# Designing a nanobody against a helix-turn-helix regulator

The target is a helix-turn-helix transcriptional regulator from Sutcliffiella, possibly a single domain of it.

Target sequence: MPIKGFTCNLRLMFAEEKMKSPNFTQGKFAKRIGLSTTALSALVTERSLPSFEVAYSIAKELNRPIERIWVKFDDRVEVKESDRV

Starting nanobody, numbered sequentially along the chain: QVQLVESGGGLVQAGGSLRLSCAASGSTSSIYMMGWYRQAPGKERELVAAIVLSSGYTYYADSVKGRFTISRDNAKNTVYLQMNSLKPEDTAVYYCAADDDEIDYLYWGQGTQVTVSS

Folding the sequences together gives this model.
Amino acid sequence: MPIKGFTCNLRLMFAEEKMKSPNFTQGKFAKRIGLSTTALSALVTERSLPSFEVAYSIAKELNRPIERIWVKFDDRVEVKESDRV
Amino acid sequence: QVQLVESGGGLVQAGGSLRLSCAASGSTSSIYMMGWYRQAPGKERELVAAIVLSSGYTYYADSVKGRFTISRDNAKNTVYLQMNSLKPEDTAVYYCAADDDEIDYLYWGQGTQVTVSS
């Protein structure tokens, strides 16, 4: 379930990294950017949103734009007039 | 603890087809992605195809695009690899892999031999 209308693509992007290199782990990634493994797991499983500093570090390390990692879901899909819940 | 059991490998003539199955059992609720890797003698294990179980999103190595199809049956915790138009260079041991991203761990099956004769 998205937090404040954001979906997070980290789970997919880390799966892509594991496909390319089976030795990749989230723990090693967290260490490289100075983030705890618990904090990174919370982002990946959409239990939290990152601070800007954390988002920037993740985006830079993955070489992906922030807006491709955290996508504002309700700006593109949610139709307020449809009464969908 | 997750166990992966591959089946469906064998000997086939070039141009033929095989369907591999990988059944996951045990503590499978945190498995996010499953896929297939292959390893030919003297080569490194390489990705063939993968699927995200929750969304059905798929990935393929360039060498198999258009020929191989990965699919899932979430009710059976099983993924399939349909291999069509097989070539001798597809000969390898095919390994199922399952990514448990809650514990940051990648499970591997024992492998199944696929041999494509010319």

All structures here are computed, so every effect on binding is a prediction rather than a measurement.

Design 1. With A50W in CDR2 and D104N in CDR3, the nanobody comes out behind in the prediction. One mutation adds a bulky ring and the other removes a negative charge. Neither this design nor the starting sequence, our template, docks convincingly, so there are no contacts to compare.

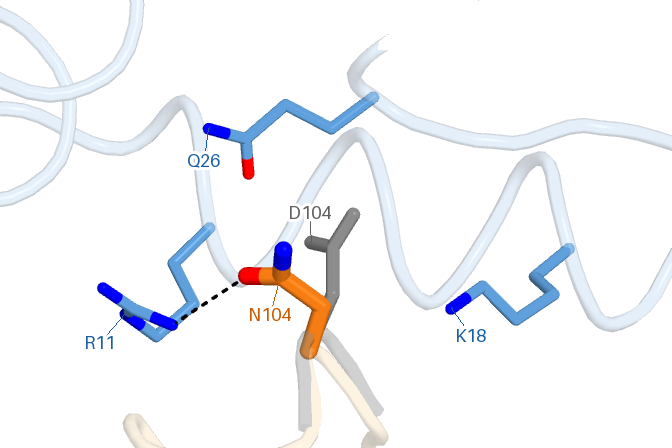
D104N near target Arg11, Lys18 and Gln26, with the old binder laid onto the new pose (old side chain gray, new orange, target blue). The close-ups each come from a single predicted structure, whose polar contacts are dashed; the text counts only contacts that most of the models share.

Design 2. Pairing S55T in CDR2 with E102R in CDR3 also lands behind the template in the prediction. Threonine adds a methyl group and arginine reverses a charge, but without a reliable pose the cause stays unclear.

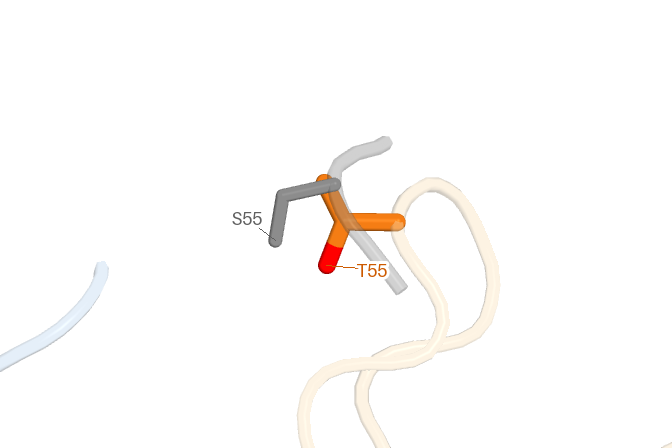
S55T, with no target residue close enough to draw.

Design 3. Y32D in CDR1 and Y59I in CDR2 together come out behind. Two aromatic rings give way to an acid and a branched hydrocarbon, and the modeled placement remains uncertain.

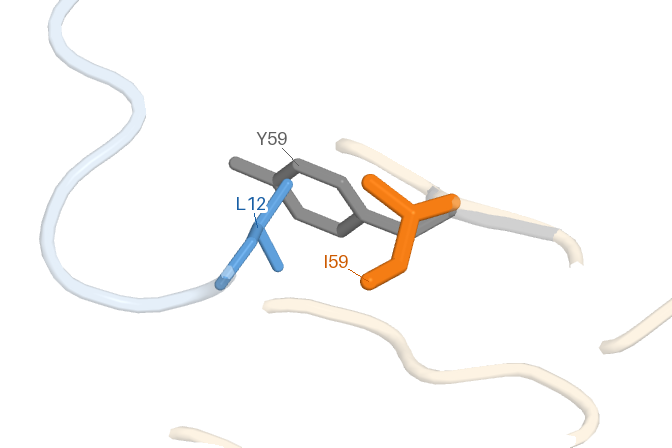
Y59I near target Leu12, with the old binder laid onto the new pose.

Design 4. D104G on its own trails the template in the prediction. Glycine removes the charge and loosens CDR3. The aspartate seems worth keeping, though no dependable contacts show why.

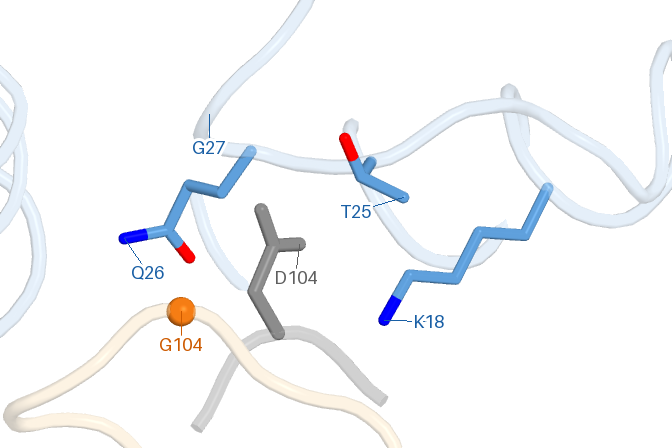
D104G with target Lys18, Thr25, Gln26 and Gly27.

Design 5. The single mutation Y59G comes out behind as well. The pose is still unresolved, but the result hints that the tyrosine contributes something a bare backbone cannot.

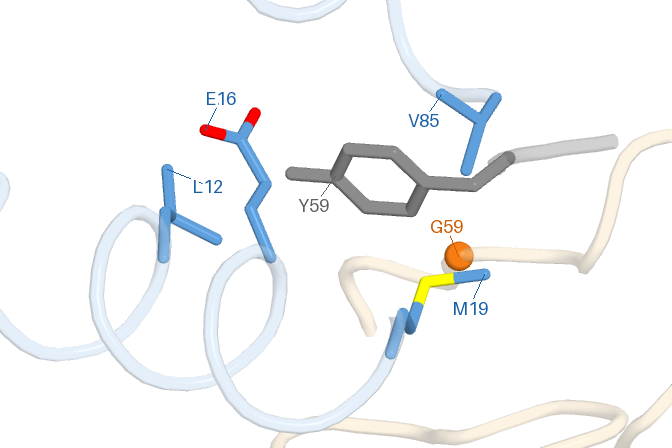
Y59G with target Leu12, Glu16, Met19 and Val85.

Design 6. A50M with D99N in CDR3 comes out about level in the prediction. Contacts can now be read: the binder's Met50 rests against target Glu16 and Met19, while its Asn99 grazes target Ala15, Lys18 and Met19. That brings no overall gain, so the template stays.

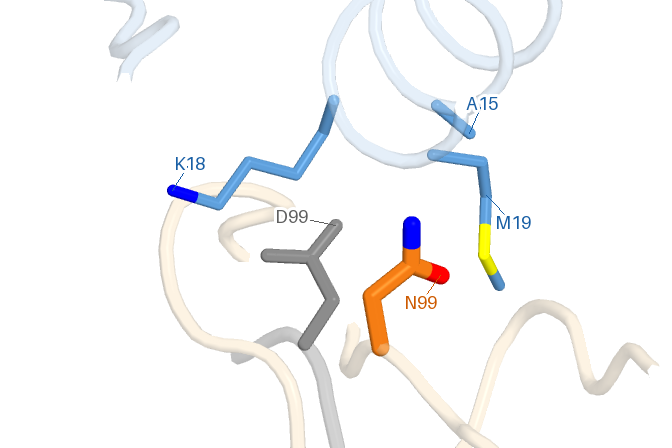
D99N with target Ala15, Lys18 and Met19.

Design 7. The prediction puts Y32Q plus D104H behind the template. A ring and a negative charge are lost together, and no settled pose emerges to tell their effects apart.

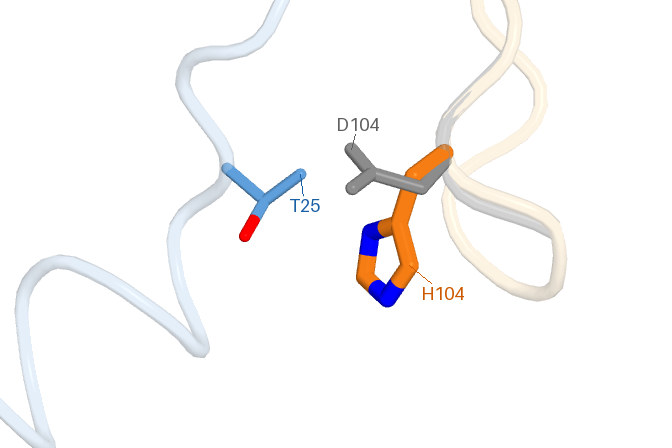
D104H near target Thr25, with the old binder laid onto the new pose.

Design 8. Y32R, combined with Y57F in CDR2, falls behind too. The pair adds a positive charge and removes the hydroxyl at 57. Docking stays uncertain, leaving the result unexplained.

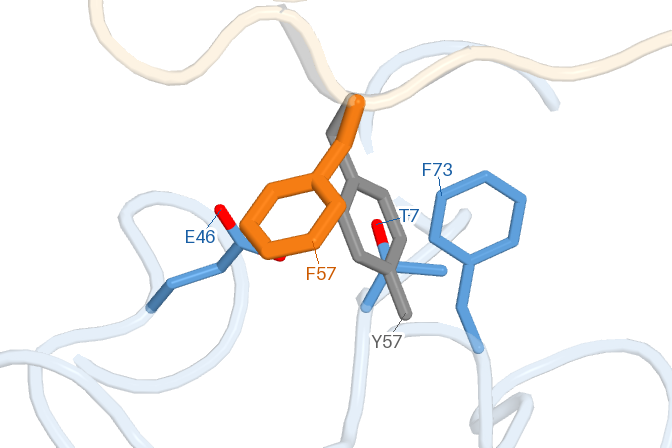
Y57F near target Thr7, Glu46 and Phe73, with the old binder laid onto the new pose.

Design 9. S54D and Y57K, both in CDR2, come out ahead in the prediction and become the new template. The nanobody now has a readable pose, in which its Lys57 brushes target Leu12 and Glu16 and its Asp54 has no lasting partner. A positive charge near Glu16 plausibly helps orient the loop, although neither mutation is tried alone.

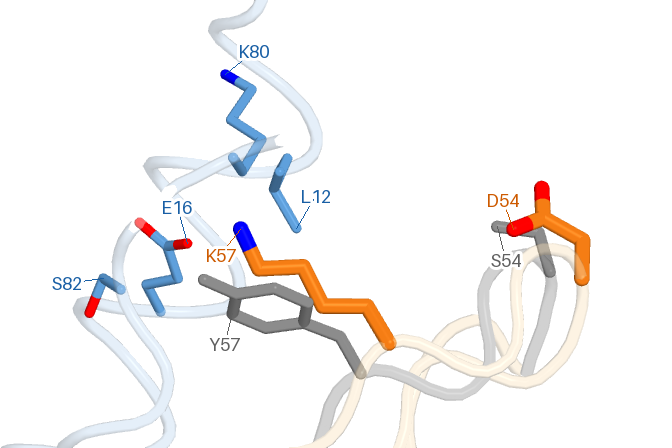
Y57K and S54D with target Leu12, Glu16, Lys80 and Ser82.

Design 10. L106G in CDR3 drops far behind the new template in the prediction. The binder's Leu106 lies against target Lys18 and Pro22, and with glycine the pose becomes unreliable. The leucine probably supplies needed nonpolar cover for the proline ring and the lysine's hydrocarbon stem.

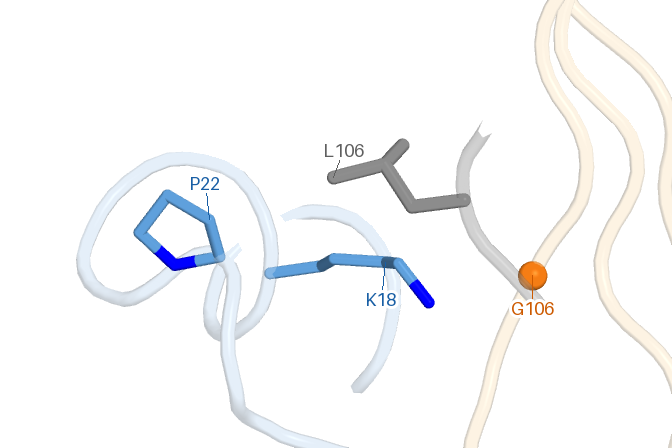
L106G with target Lys18 and Pro22.

Design 11. V52I in CDR2 comes out far ahead in the prediction and takes over as the template. Where valine only skims target Leu12, isoleucine nestles against both Leu12 and Met19. The pose shifts too: the binder's Tyr59 gains contact with Met19, while its Met33 leaves target Ala15 and its Tyr37 stops packing against Met19. One extra carbon seems to let the nanobody seat better on this greasy helical surface.

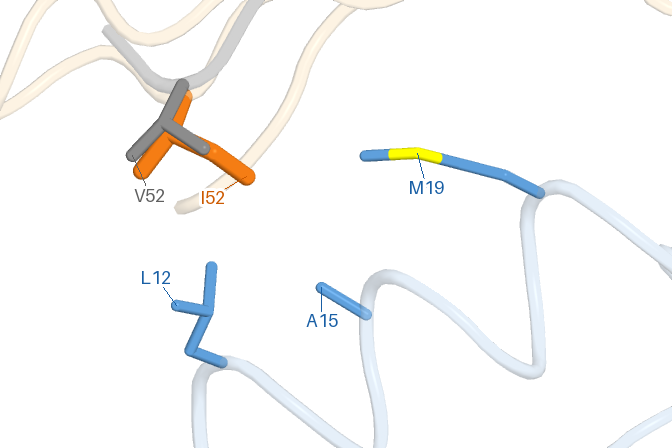
V52I with target Leu12, Ala15 and Met19.

Design 12. M33L in CDR1 finishes far behind in the prediction. The template's Met33 leans on target Met19, whereas the leucine version has no trustworthy pose. Both side chains are hydrophobic, so shape is the likelier issue, with leucine's shorter, forked chain perhaps fitting poorly.

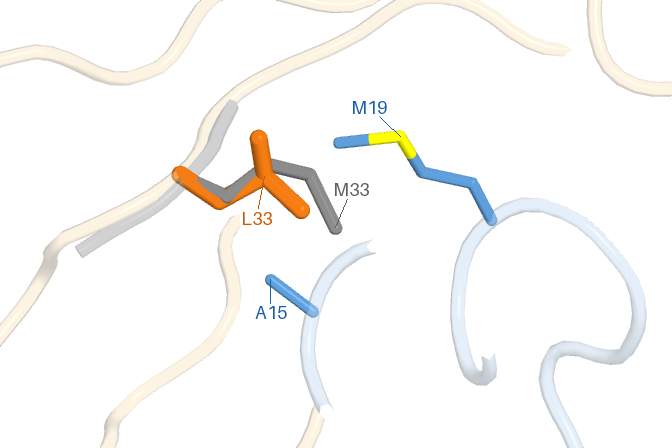
M33L near target Ala15 and Met19, with the variant laid onto the earlier design's pose.

Design 13. Making D99R and Y105G together in CDR3 leaves the design far behind in the prediction. In the template, Asp99 sits against target Lys18 and forms a salt bridge with it, while Tyr105 has no consistent target contact. The variant loses its defined pose. Arginine facing lysine suggests repulsion, but the glycine could also unsettle the loop.

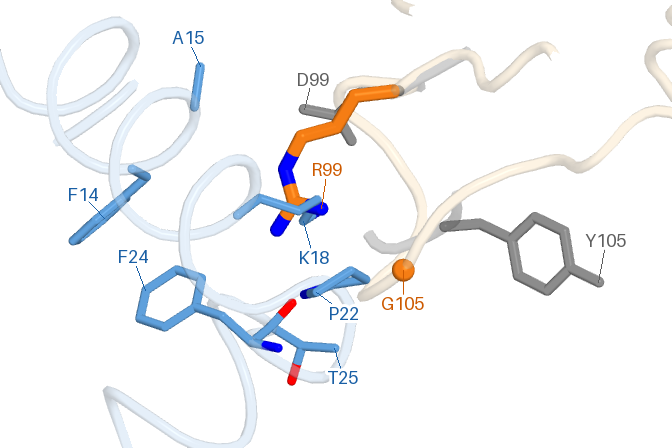
D99R and Y105G near target Phe14, Ala15, Lys18, Pro22, Phe24 and Thr25, with the variant laid onto the earlier design's pose.

Design 14. A50V comes out far behind in the prediction. The binder's Ala50 tucks against target Met19, and with valine the docking is no longer dependable. Size alone may not explain this, since methionine was tolerated in design 6, albeit in a different background. Valine's branch next to the backbone may crowd the contact.

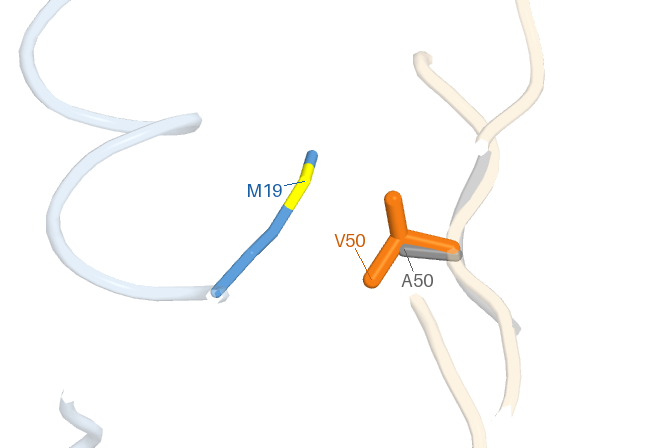
A50V near target Met19, with the variant laid onto the earlier design's pose.

Design 15. T58Q in CDR2 makes essentially no difference to the prediction. Neither threonine nor glutamine keeps in touch with the target, which fits a position with little role at the interface. The template keeps Thr58.

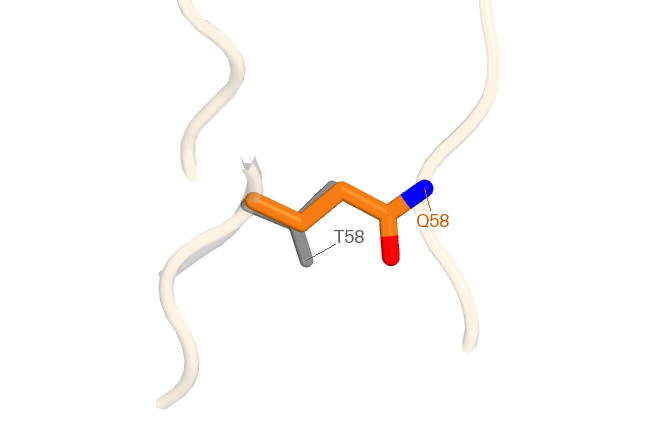
T58Q, with no target residue close enough to draw.

Design 16. M33F with S55T comes out ahead in the prediction, and both join the template. Where Met33 reaches only target Met19, Phe33 spans Ala15, Lys18 and Met19, and the binder's framework Tyr37 gains a hydrogen bond to the Met19 backbone. Position 55 stays out of steady contact before and after. The broad, flat ring is the likelier source of the gain, though the pairing leaves that unproven.

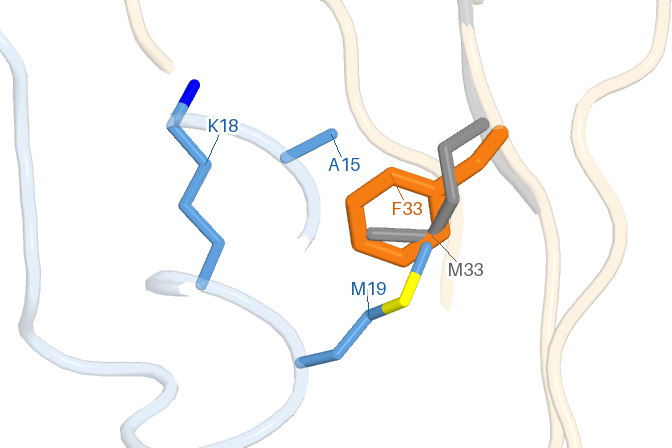
M33F with target Ala15, Lys18 and Met19.

Design 17. Y59R ends up far behind in the prediction. The binder's Tyr59 lies against target Glu16 and Met19 and hydrogen-bonds to Glu16. Arginine touches both and forms a salt bridge with Glu16, but the binder's Lys57 loses its own bridge to that residue, and its Tyr32 comes off target Leu12. The two positive side chains may be competing for one carboxylate, so the new bridge merely replaces an existing one.

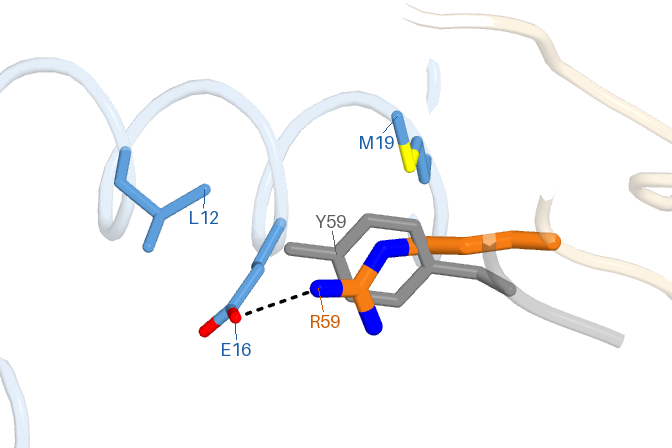
Y59R with target Leu12, Glu16 and Met19.

The best overall is design 16, which carries M33F, V52I, S54D, S55T and Y57K. It comes out far ahead of the start in the prediction, with a confidently modeled interface.

Final sequence: QVQLVESGGGLVQAGGSLRLSCAASGSTSSIYFMGWYRQAPGKERELVAAIILDTGKTYYADSVKGRFTISRDNAKNTVYLQMNSLKPEDTAVYYCAADDDEIDYLYWGQGTQVTVSS

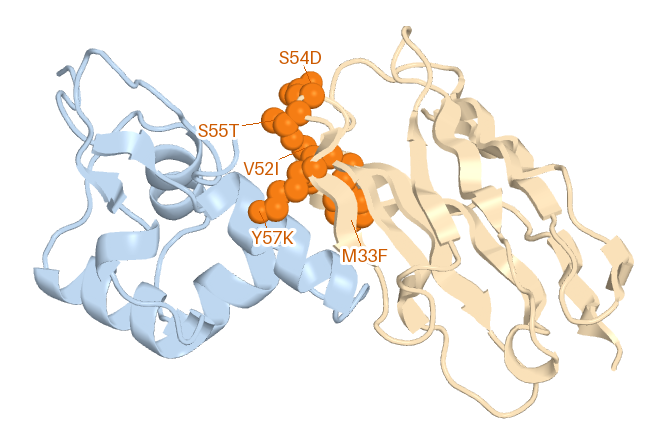
The whole final complex, with the target pale blue, the binder pale orange and side chains that differ from the start as orange spheres.

What does this target want from a binder? The predictions favor well-fitted nonpolar cover for its helical patch of Leu12, Ala15 and Met19. The nanobody provides this with aromatic rings at Tyr32 and Phe33, Ile52 against Leu12, and a small Ala50 against Met19. Its Leu106, helped by framework Tyr37 and Trp108, covers the target's Pro22, and Tyr37 also hydrogen-bonds to the backbone of target Lys18 and Met19.

Around that patch, the predictions favor complementary charges. Acidic CDR3 residues meet the target's basic ones: Asp101 pairs with Arg11, and Asp99 and Asp104 pair with Lys18, with Asp104 also hydrogen-bonding to the backbone of target Gln26 and Gly27. The target's Glu16 is best served by one positive partner, Lys57, alongside a hydrogen bond from the neutral Tyr59.

The predictions argue against glycine at binder positions 59, 104 and 106, leucine at 33, valine at 50 and a second positive charge at 59. Arginine at 99 also looks risky, though it is tried only in a pair. Similar side chains are not interchangeable here, and a new salt bridge is worth judging by the contacts it displaces.